Fitting a minibinder to an Acetobacteraceae DUF3305 protein

A protein surface that mixes leucines, charged side chains and exposed backbone asks several things of a partner at once. Nonpolar groups benefit from being covered, while polar groups that lose their water need new hydrogen bonds in return. The DUF3305 domain-containing protein from Acetobacteraceae presents such a site, spread over strands, loops and a short stretch of helix. All structures and binding outcomes described here are computed predictions, with no experimental measurement behind them.

The target sequence is: MSLLIPGTVSIPVSVLVERRRGVTQWQEHVWRPTGVQVDTLDLPPWTQLHDDGTRALFHAGVADVSLFPTDTLNYKHNLDAEAPRLWVILRTSDAAPGLALHAVTADAGEAHLYTDSGNDLVEALPLPAELHARIADFIAEHHVERAFHKRRRDRQDTESLAHRPRDDDDE

The starting design, a helical minibinder of 75 residues, is: GPLSENTIRALAAILYWRAGEGGEFSYSDEVVEFVRALAAAKSEEEQEAVVEKFPHLKDMAELAKELIKKAKESQ

Predicted complex (target, then binder):
């Protein structure tokens, strides 16, 4: 296990995945993440919770939604979007049922890296209100600290140059 | 006997899944509270009182009651 970056917050969630029967004899099952639950389940990975005859619901496992103080702008971009998301990543595995819960993230950039791998199923879910609130609190705590440090630097630069609009992106 | 917290949370997950195609709502916390309250009810009158406290979940009430009943019978 790696040491956490100071100020890192981890929010455990249970990941819920639906299994449907394949429509052909060569396609055994189709898997789709359908939700996450902050009130986590104490069940082994891939425990079947229910079967309604056409589809079944599984507890794929528990993953941490990890929030890093250095990445607060990424979470802010997500929360400011029209439809904030939480991404679930399932990765191909030799263990039954052929997939394993790999990650859950609120960072769209991280999620996009998984879509390029070819071994991952990436599903964007609506961000649950409980997580939205906790991520917003995290941003407020750590963005204020970074903004104080960045604001001091920006004031130094501004005093030496003509005043410029803040939304001018001179990166 | 009474249902464990883990079972209540599992029933809430099933109920949420049966109610819709995705978590466009924060069903996990309110739905867990709804199931917990229904499971604790000792009469049909108490169950009706719980449904009145969660009117936005009313359409899920009969399924929730069925799931709770089956879970209690399986203990």
């Amino acid at each position: 296990m790696s040491l956490l970056i100071p100020g890192t917050v981890s929010i455990p969630v249970s990941v819920l995945v639906e299994r449907r029967r394949g429509v052909t004899q060569w396609q055994e099952h189709v898997w789709r993440p359908t939700g996450v639950q902050v009130d986590t389940l104490d069940l082994p990975p891939w425990t079947q919770l229910h079967d309604d005859g056409t589809r079944a619901l599984f507890h794929a496992g528990v993953a941490d939604v990890s929030l890093f103080p250095t990445d607060t702008l990424n979470y802010k971009h997500n929360l400011d979007a029209e439809a904030p998301r939480l991404w679930v990543i399932l990765r191909t595995s030799d263990a039954a049922p052929g997939l394993a819960l790999h990650a859950v993230t609120a960072d769209a950039g991280e999620a996009h890296l998984y879509t390029d791998s070819g071994n991952d199923l990436v599903e964007a879910l609506p961000l649950p209100a409980e997580l939205h609130a906790r991520i917003a609190d995290f941003i407020a705590e750590h963005h204020v600290e970074r903004a104080f440090h960045k604001r001091r630097r920006d004031r130094q630069d501004t005093e030496s140059l003509a005043h410029r609009p803040r939304d001018d992106d001179d990166e | 006997g009474p249902l464990s917290e883990n079972t209540i949370r599992a029933l809430a997950a099933i109920l949420y899944w049966r109610a819709g195609e995705g978590g466009e709502f924060s069903y996990s916390d309110e739905v867990v509270e709804f199931v917990r309250a229904l499971a604790a009810a000792k009469s049909e009158e108490e169950q009706e009182a719980v449904v009145e406290k969660f009117p936005h979940l009313k359409d899920m009430a009969e399924l929730a009651k069925e799931l709770i009943k089956k879970a209690k019978e399986s203990q």

Helix 1 of the binder supplies most of the starting interface. Its Asn6 and Arg9 hydrogen-bond to the backbone of target Asp42 and Thr40, respectively. Binder Ala13 rests on target Leu16, binder Ile14 lies against target Leu49 and His50, and binder Trp17 hydrogen-bonds to target Glu18. Helix 2 approaches target Asp39 and Glu130. Each mutant is made from, and compared with, the best design so far, called the baseline.

The first swap, I8V in helix 1, leaves predicted binding about the same. Neither isoleucine nor the smaller valine keeps a contact with the target, and the baseline stands.

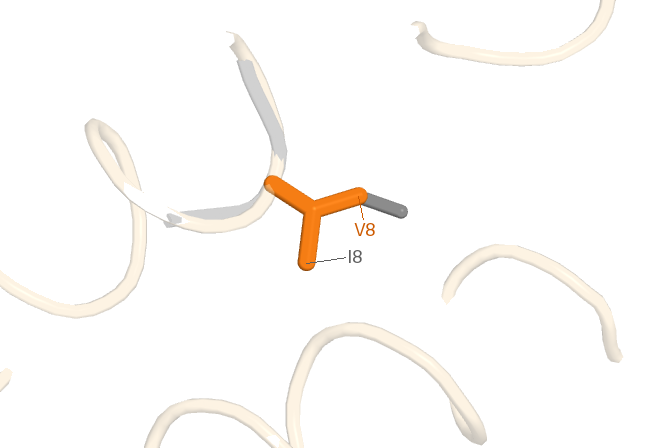
The I8V swap, with the old side chain in gray and the new in orange; target residues, blue in close-ups, are too distant to appear here. Only one of the repeated predictions is pictured each time, with dashes for its possible hydrogen bonds; the discussion ignores those that don't recur across predictions.

D59E, in helix 4, also comes out level and is not kept. Neither acid engages the target. Binder Tyr27 gains a contact with target Gln37, without evident benefit.

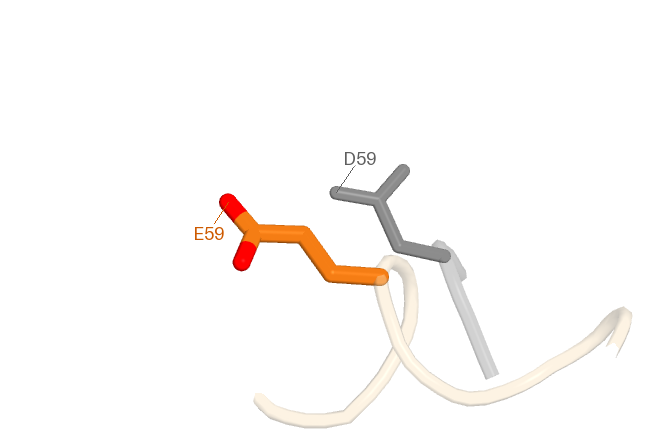
The D59E swap, with no target residue near enough to draw.

The calculation is indifferent to G23V. This binder loop glycine only grazes target Pro126, and valine finds no lasting contact, so glycine stays.

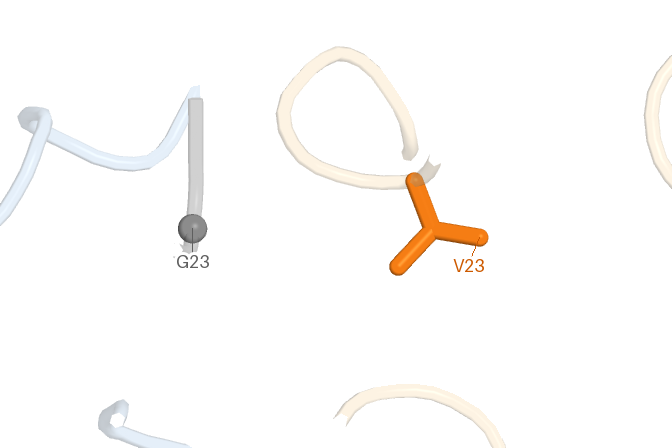
The G23V swap, with the old binder laid onto the new pose and no target residue in range.

D29S, in helix 2, is predicted to bind more tightly. The original aspartate lies against target Glu130, bringing like charges together. Serine is small and neutral, and it hydrogen-bonds to target Asp39 and Glu130, while its backbone also bonds to Glu130. Relief of repulsion, the new bonds, or both probably account for the gain. This mutant becomes the baseline.

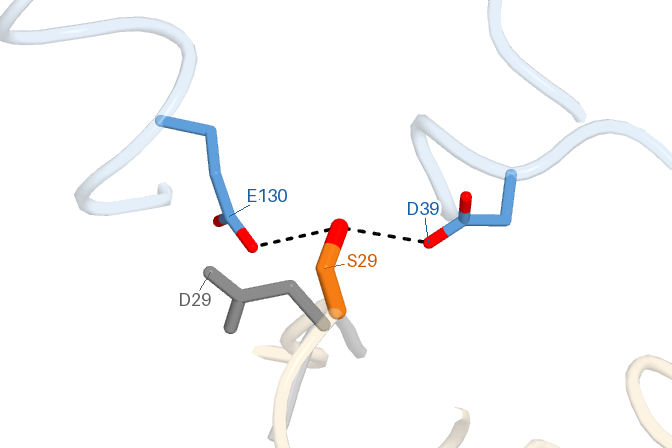
The D29S swap beside target Asp39 and Glu130.

S74A makes no appreciable difference to the prediction and is set aside. The position lies in helix 4, where neither residue holds on to the target.

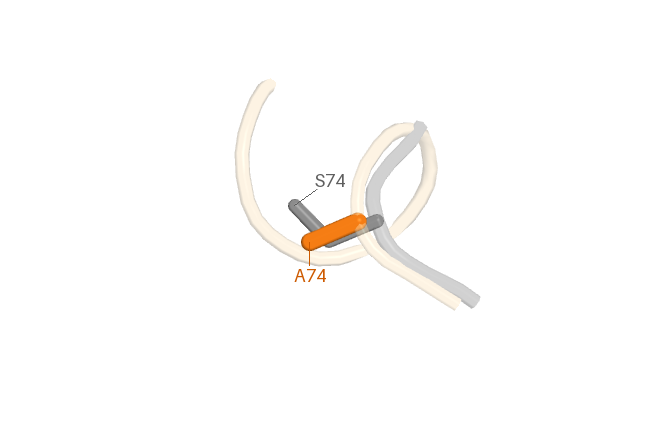
The S74A swap, with no target residue close enough to show.

With W17Y, in helix 1, expected affinity is again about unchanged. Tryptophan hydrogen-bonds to target Glu18 and spreads over Thr34, His50, Asp52, Arg55, Ala56 and Leu57. Tyrosine preserves the bond and covers a smaller target patch of Glu18, His50 and Leu57, while binder Tyr27 picks up target Pro128. Either aromatic ring with a hydrogen-bond donor seems to serve here. The baseline keeps tryptophan.

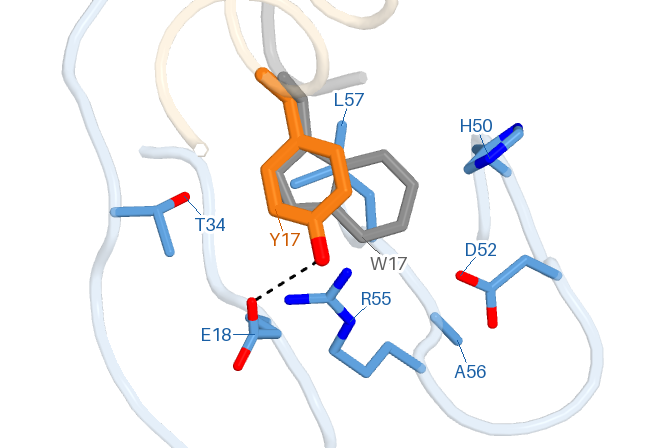
The W17Y swap among target Glu18, Thr34, His50, Asp52, Arg55, Ala56 and Leu57.

The mutant combining R9T, I14S, E24Q and S26V comes out behind in the prediction. In helix 1, Thr9 touches target Asp39 and Leu41 but lacks the bonds that Arg9 makes to target Gln37 and Thr40. Binder Ser14 retains target His50 and gives up Leu49.

The binder loop, meanwhile, gains contacts. Its Gln24 hydrogen-bonds to target Thr34, Glu123 and Ala124, and its Val26 settles on target Pro126. The losses along helix 1 may outweigh these additions, although no single swap can be blamed. None is carried forward.

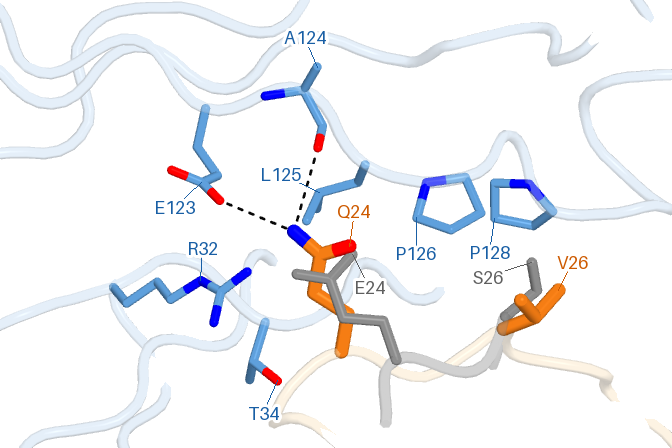
The E24Q and S26V swaps near target Arg32, Thr34, Glu123 to Pro126, and Pro128.

Together, R18K, E21L, E24I and Y27E are favored by the calculation. In helix 1, Arg18 leans on target His50, whereas Lys18 forms a salt bridge with target Asp52. Binder Leu21 gives up the glutamate's salt bridge to target Arg55 but still lies against that residue, whose aliphatic stem can suit a nonpolar neighbor. In the binder loop, position 24 has no steady partner before or after. Binder Tyr27 rests on target Val36, while its replacement, Glu27, contacts target Ala129 and hydrogen-bonds to its backbone.

Elsewhere, binder Ser28 gains contact with target Gln37, and binder Ser29 loses its hydrogen bonds, hinting that removal of charge is the durable benefit of D29S. The new salt bridge and backbone bond are plausible sources of this gain, but the credit belongs to the set. All four swaps enter the baseline.

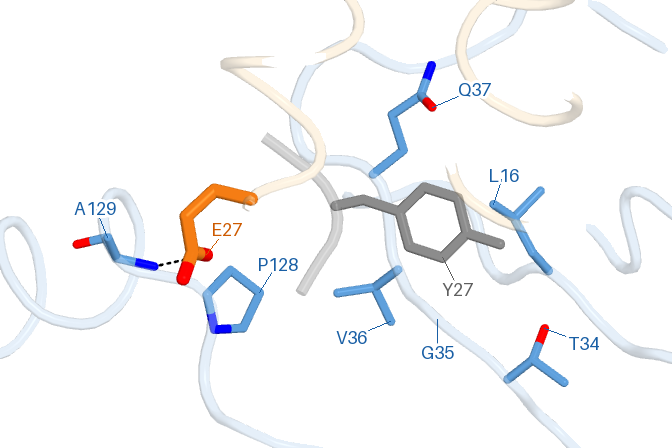
The Y27E swap with target Leu16, Thr34 to Gln37, Pro128 and Ala129.

A mutant carrying N6D, R9S, A10Q and S29V is far less likely to bind, by the model. Binder Asp6 keeps the bond to the backbone of target Asp42, but brings a negative charge to an acidic loop. Binder Ser9 loses the arginine's hold on target Gln37, Asp39 and Thr40. Binder Gln10 reaches target Leu41 and Leu43, while binder Val29 merely brushes target Glu130, and helix 2 loses packing against target Gln37 and Asp39. Adding an acid while removing a base probably suits this loop poorly. The baseline is retained.

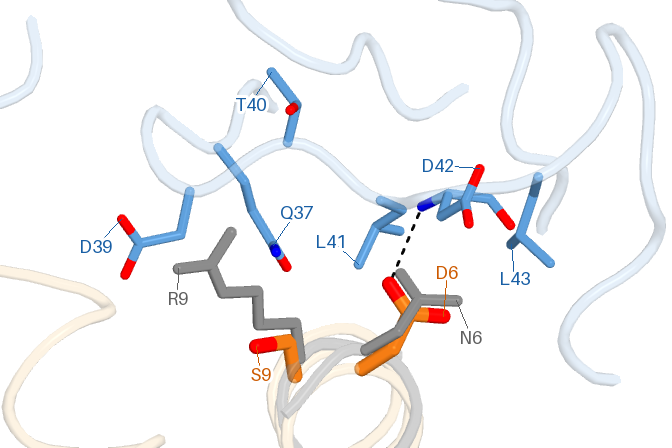
The R9S and N6D swaps beside target Gln37 and Asp39 to Leu43.

The combination of R9V, A13F, I14M and E27N is expected to reduce affinity sharply, and it is dropped. The model cannot place this binder with confidence, so there are no new contacts to interpret. One possibility is that phenylalanine is too bulky for the space where binder Ala13 meets target Leu16. Valine also cannot make the side-chain hydrogen bond of binder Arg9.

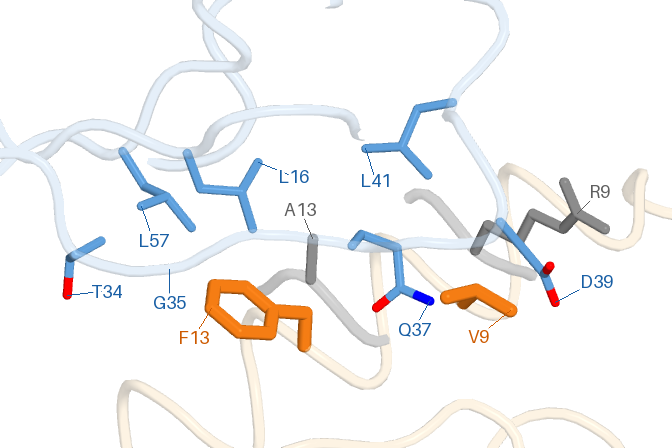
The A13F and R9V swaps with target residues including Leu16, Gln37, Asp39 and Leu41.

W17K, K18Y, L21M and S28G together fall far behind in the prediction. The binder adopts a different pose. Its Lys17 bonds to the backbone of target Thr34, abandoning target Glu18 and the patch that tryptophan covers. Its Tyr18 lies on target Leu57, with the salt bridge gone, and its Met21 and Gly28 make no lasting contact. Loss of the aromatic anchor may contribute, but several attachments disappear at once. These swaps are discarded.

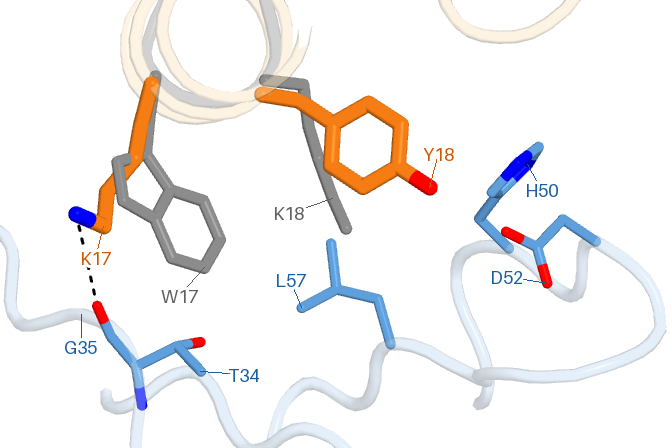
The W17K and K18Y swaps near target Thr34, Gly35, His50, Asp52 and Leu57, with the old binder laid onto the new pose.

The mutant with R9H, I14T, W17Y and K18N is predicted to bind much more weakly. Binder His9 keeps only the contact with target Asp39, binder Thr14 loses target Leu49, and binder Asn18 no longer pairs with target Asp52. Binder Glu27 and Val32 also lose their contacts. Tyrosine still bonds to target Glu18, and since W17Y alone is neutral on an earlier baseline, the other swaps or their combination are the likelier cause. The baseline is unchanged.

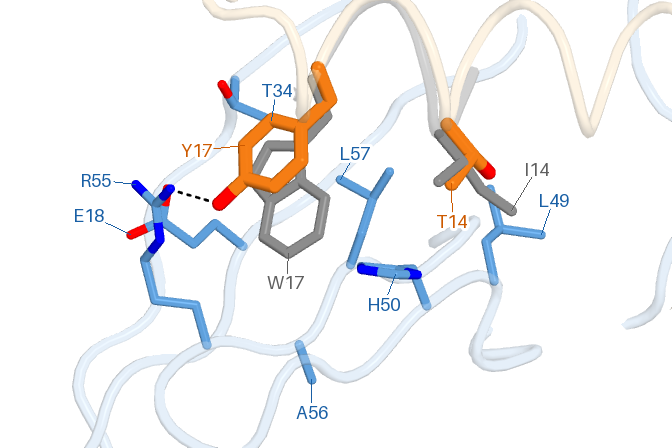
The W17Y and I14T swaps among target Glu18, Thr34, Leu49, His50 and Arg55 to Leu57.

Q75N, at the binder's C terminus, ties with the baseline in the calculation. Neither amide engages the target, and glutamine remains.

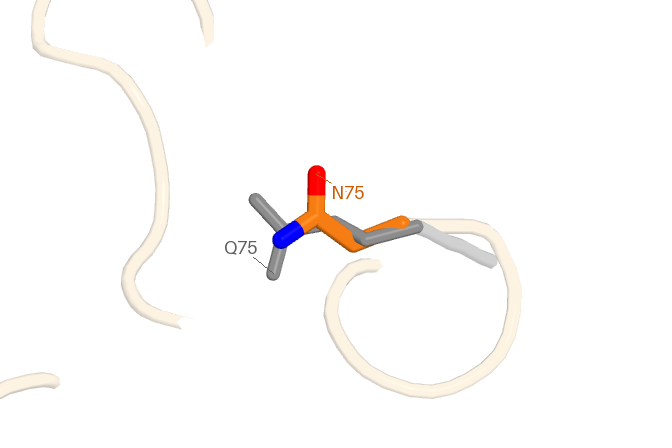
The Q75N swap, with no target residue within drawing distance.

E5R, in helix 1, is disfavored by the calculation and is not adopted. Neither residue has a steady target contact, yet binder Glu27 loses target Ala129 and binder Ser28 loses target Gln37. The contacts at position 5 do not explain this result.

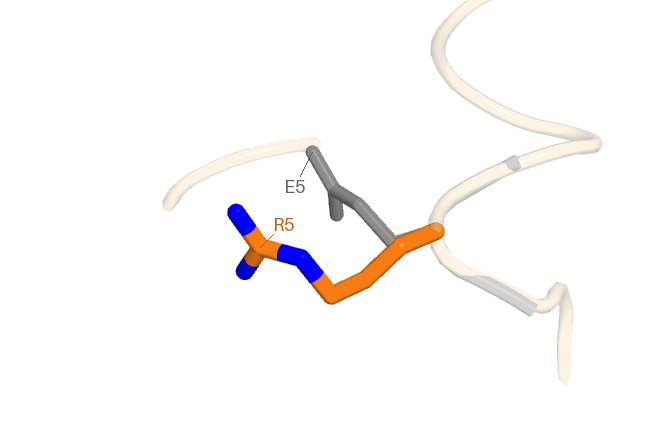
The E5R swap, with no target residue near enough to appear.

A10Y, also in helix 1, has little effect on predicted affinity. Alanine scarcely reaches target Leu41, whereas tyrosine lies on target Leu43 and Leu49 and bonds to the backbone of the latter. There is evidently room for a ring, but added contact need not bring an advantage. Alanine stays.

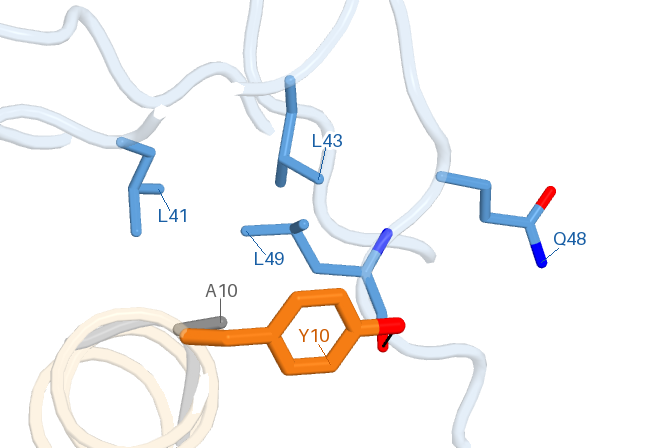
The A10Y swap beside target Leu41, Leu43, Gln48 and Leu49.

S28D, in helix 2, makes the design less likely to bind, by the model. Serine hydrogen-bonds to the backbone of target Val36 and rests against Gln37, and aspartate does neither. The pose shifts, separating binder Glu27 from target Ala129 and binder Val32 from target Asp39. A carboxylate cannot donate a hydrogen bond as a hydroxyl can, and it is costly to bury, which may explain the loss. Serine is kept.

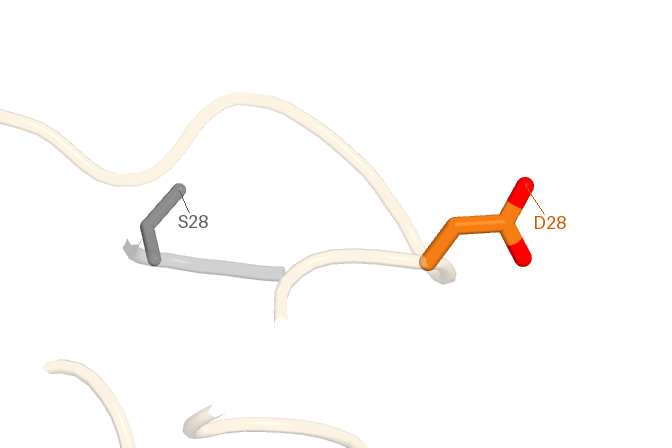
The S28D swap, with the old binder laid onto the new pose and no target residue close enough to draw.

The best design overall carries R18K, E21L, E24I, Y27E and D29S. It comes out ahead of the starting design in the prediction, and its interface is modelled with confidence.

Its sequence is: GPLSENTIRALAAILYWKAGLGGIFSESSEVVEFVRALAAAKSEEEQEAVVEKFPHLKDMAELAKELIKKAKESQ

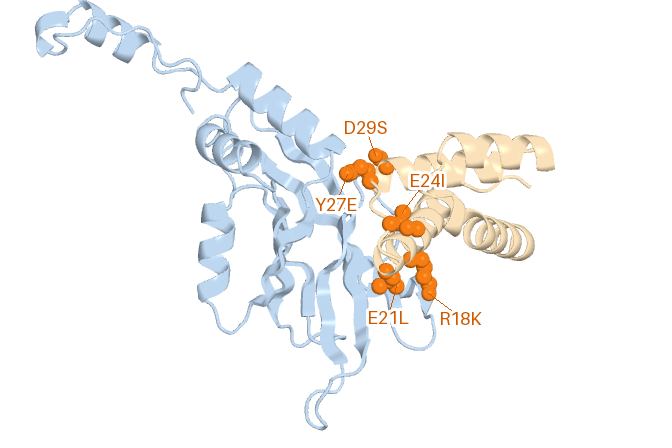
The whole final complex, with the target pale blue, the binder pale orange and the side chains that differ from the start as orange spheres.

Against this target, the predictions favor a binder anchored by helix 1. At the target's acidic loop, that means a neutral hydrogen-bonding Asn6 and a long, positive Arg9 on the binder. Over the strands, it means a small Ala13, a hydrophobic Ile14 and an aromatic hydrogen-bond donor, tryptophan or tyrosine, at binder position 17. Binder Lys18 pairs with target Asp52, and binder Leu21 lies along target Arg55. Most of these preferences are inferred from grouped swaps and remain tentative individually.

Beyond that helix, the favored binder reaches the target backbone through its Glu27 and Ser28, places its small, neutral Ser29 near target Glu130, and rests its Val32 on target Asp39. The predictions argue against aspartate at binder positions 28 and 29, arginine at position 5, and combinations that shorten Arg9 or strip away the packing of helix 1, even when new contacts form elsewhere.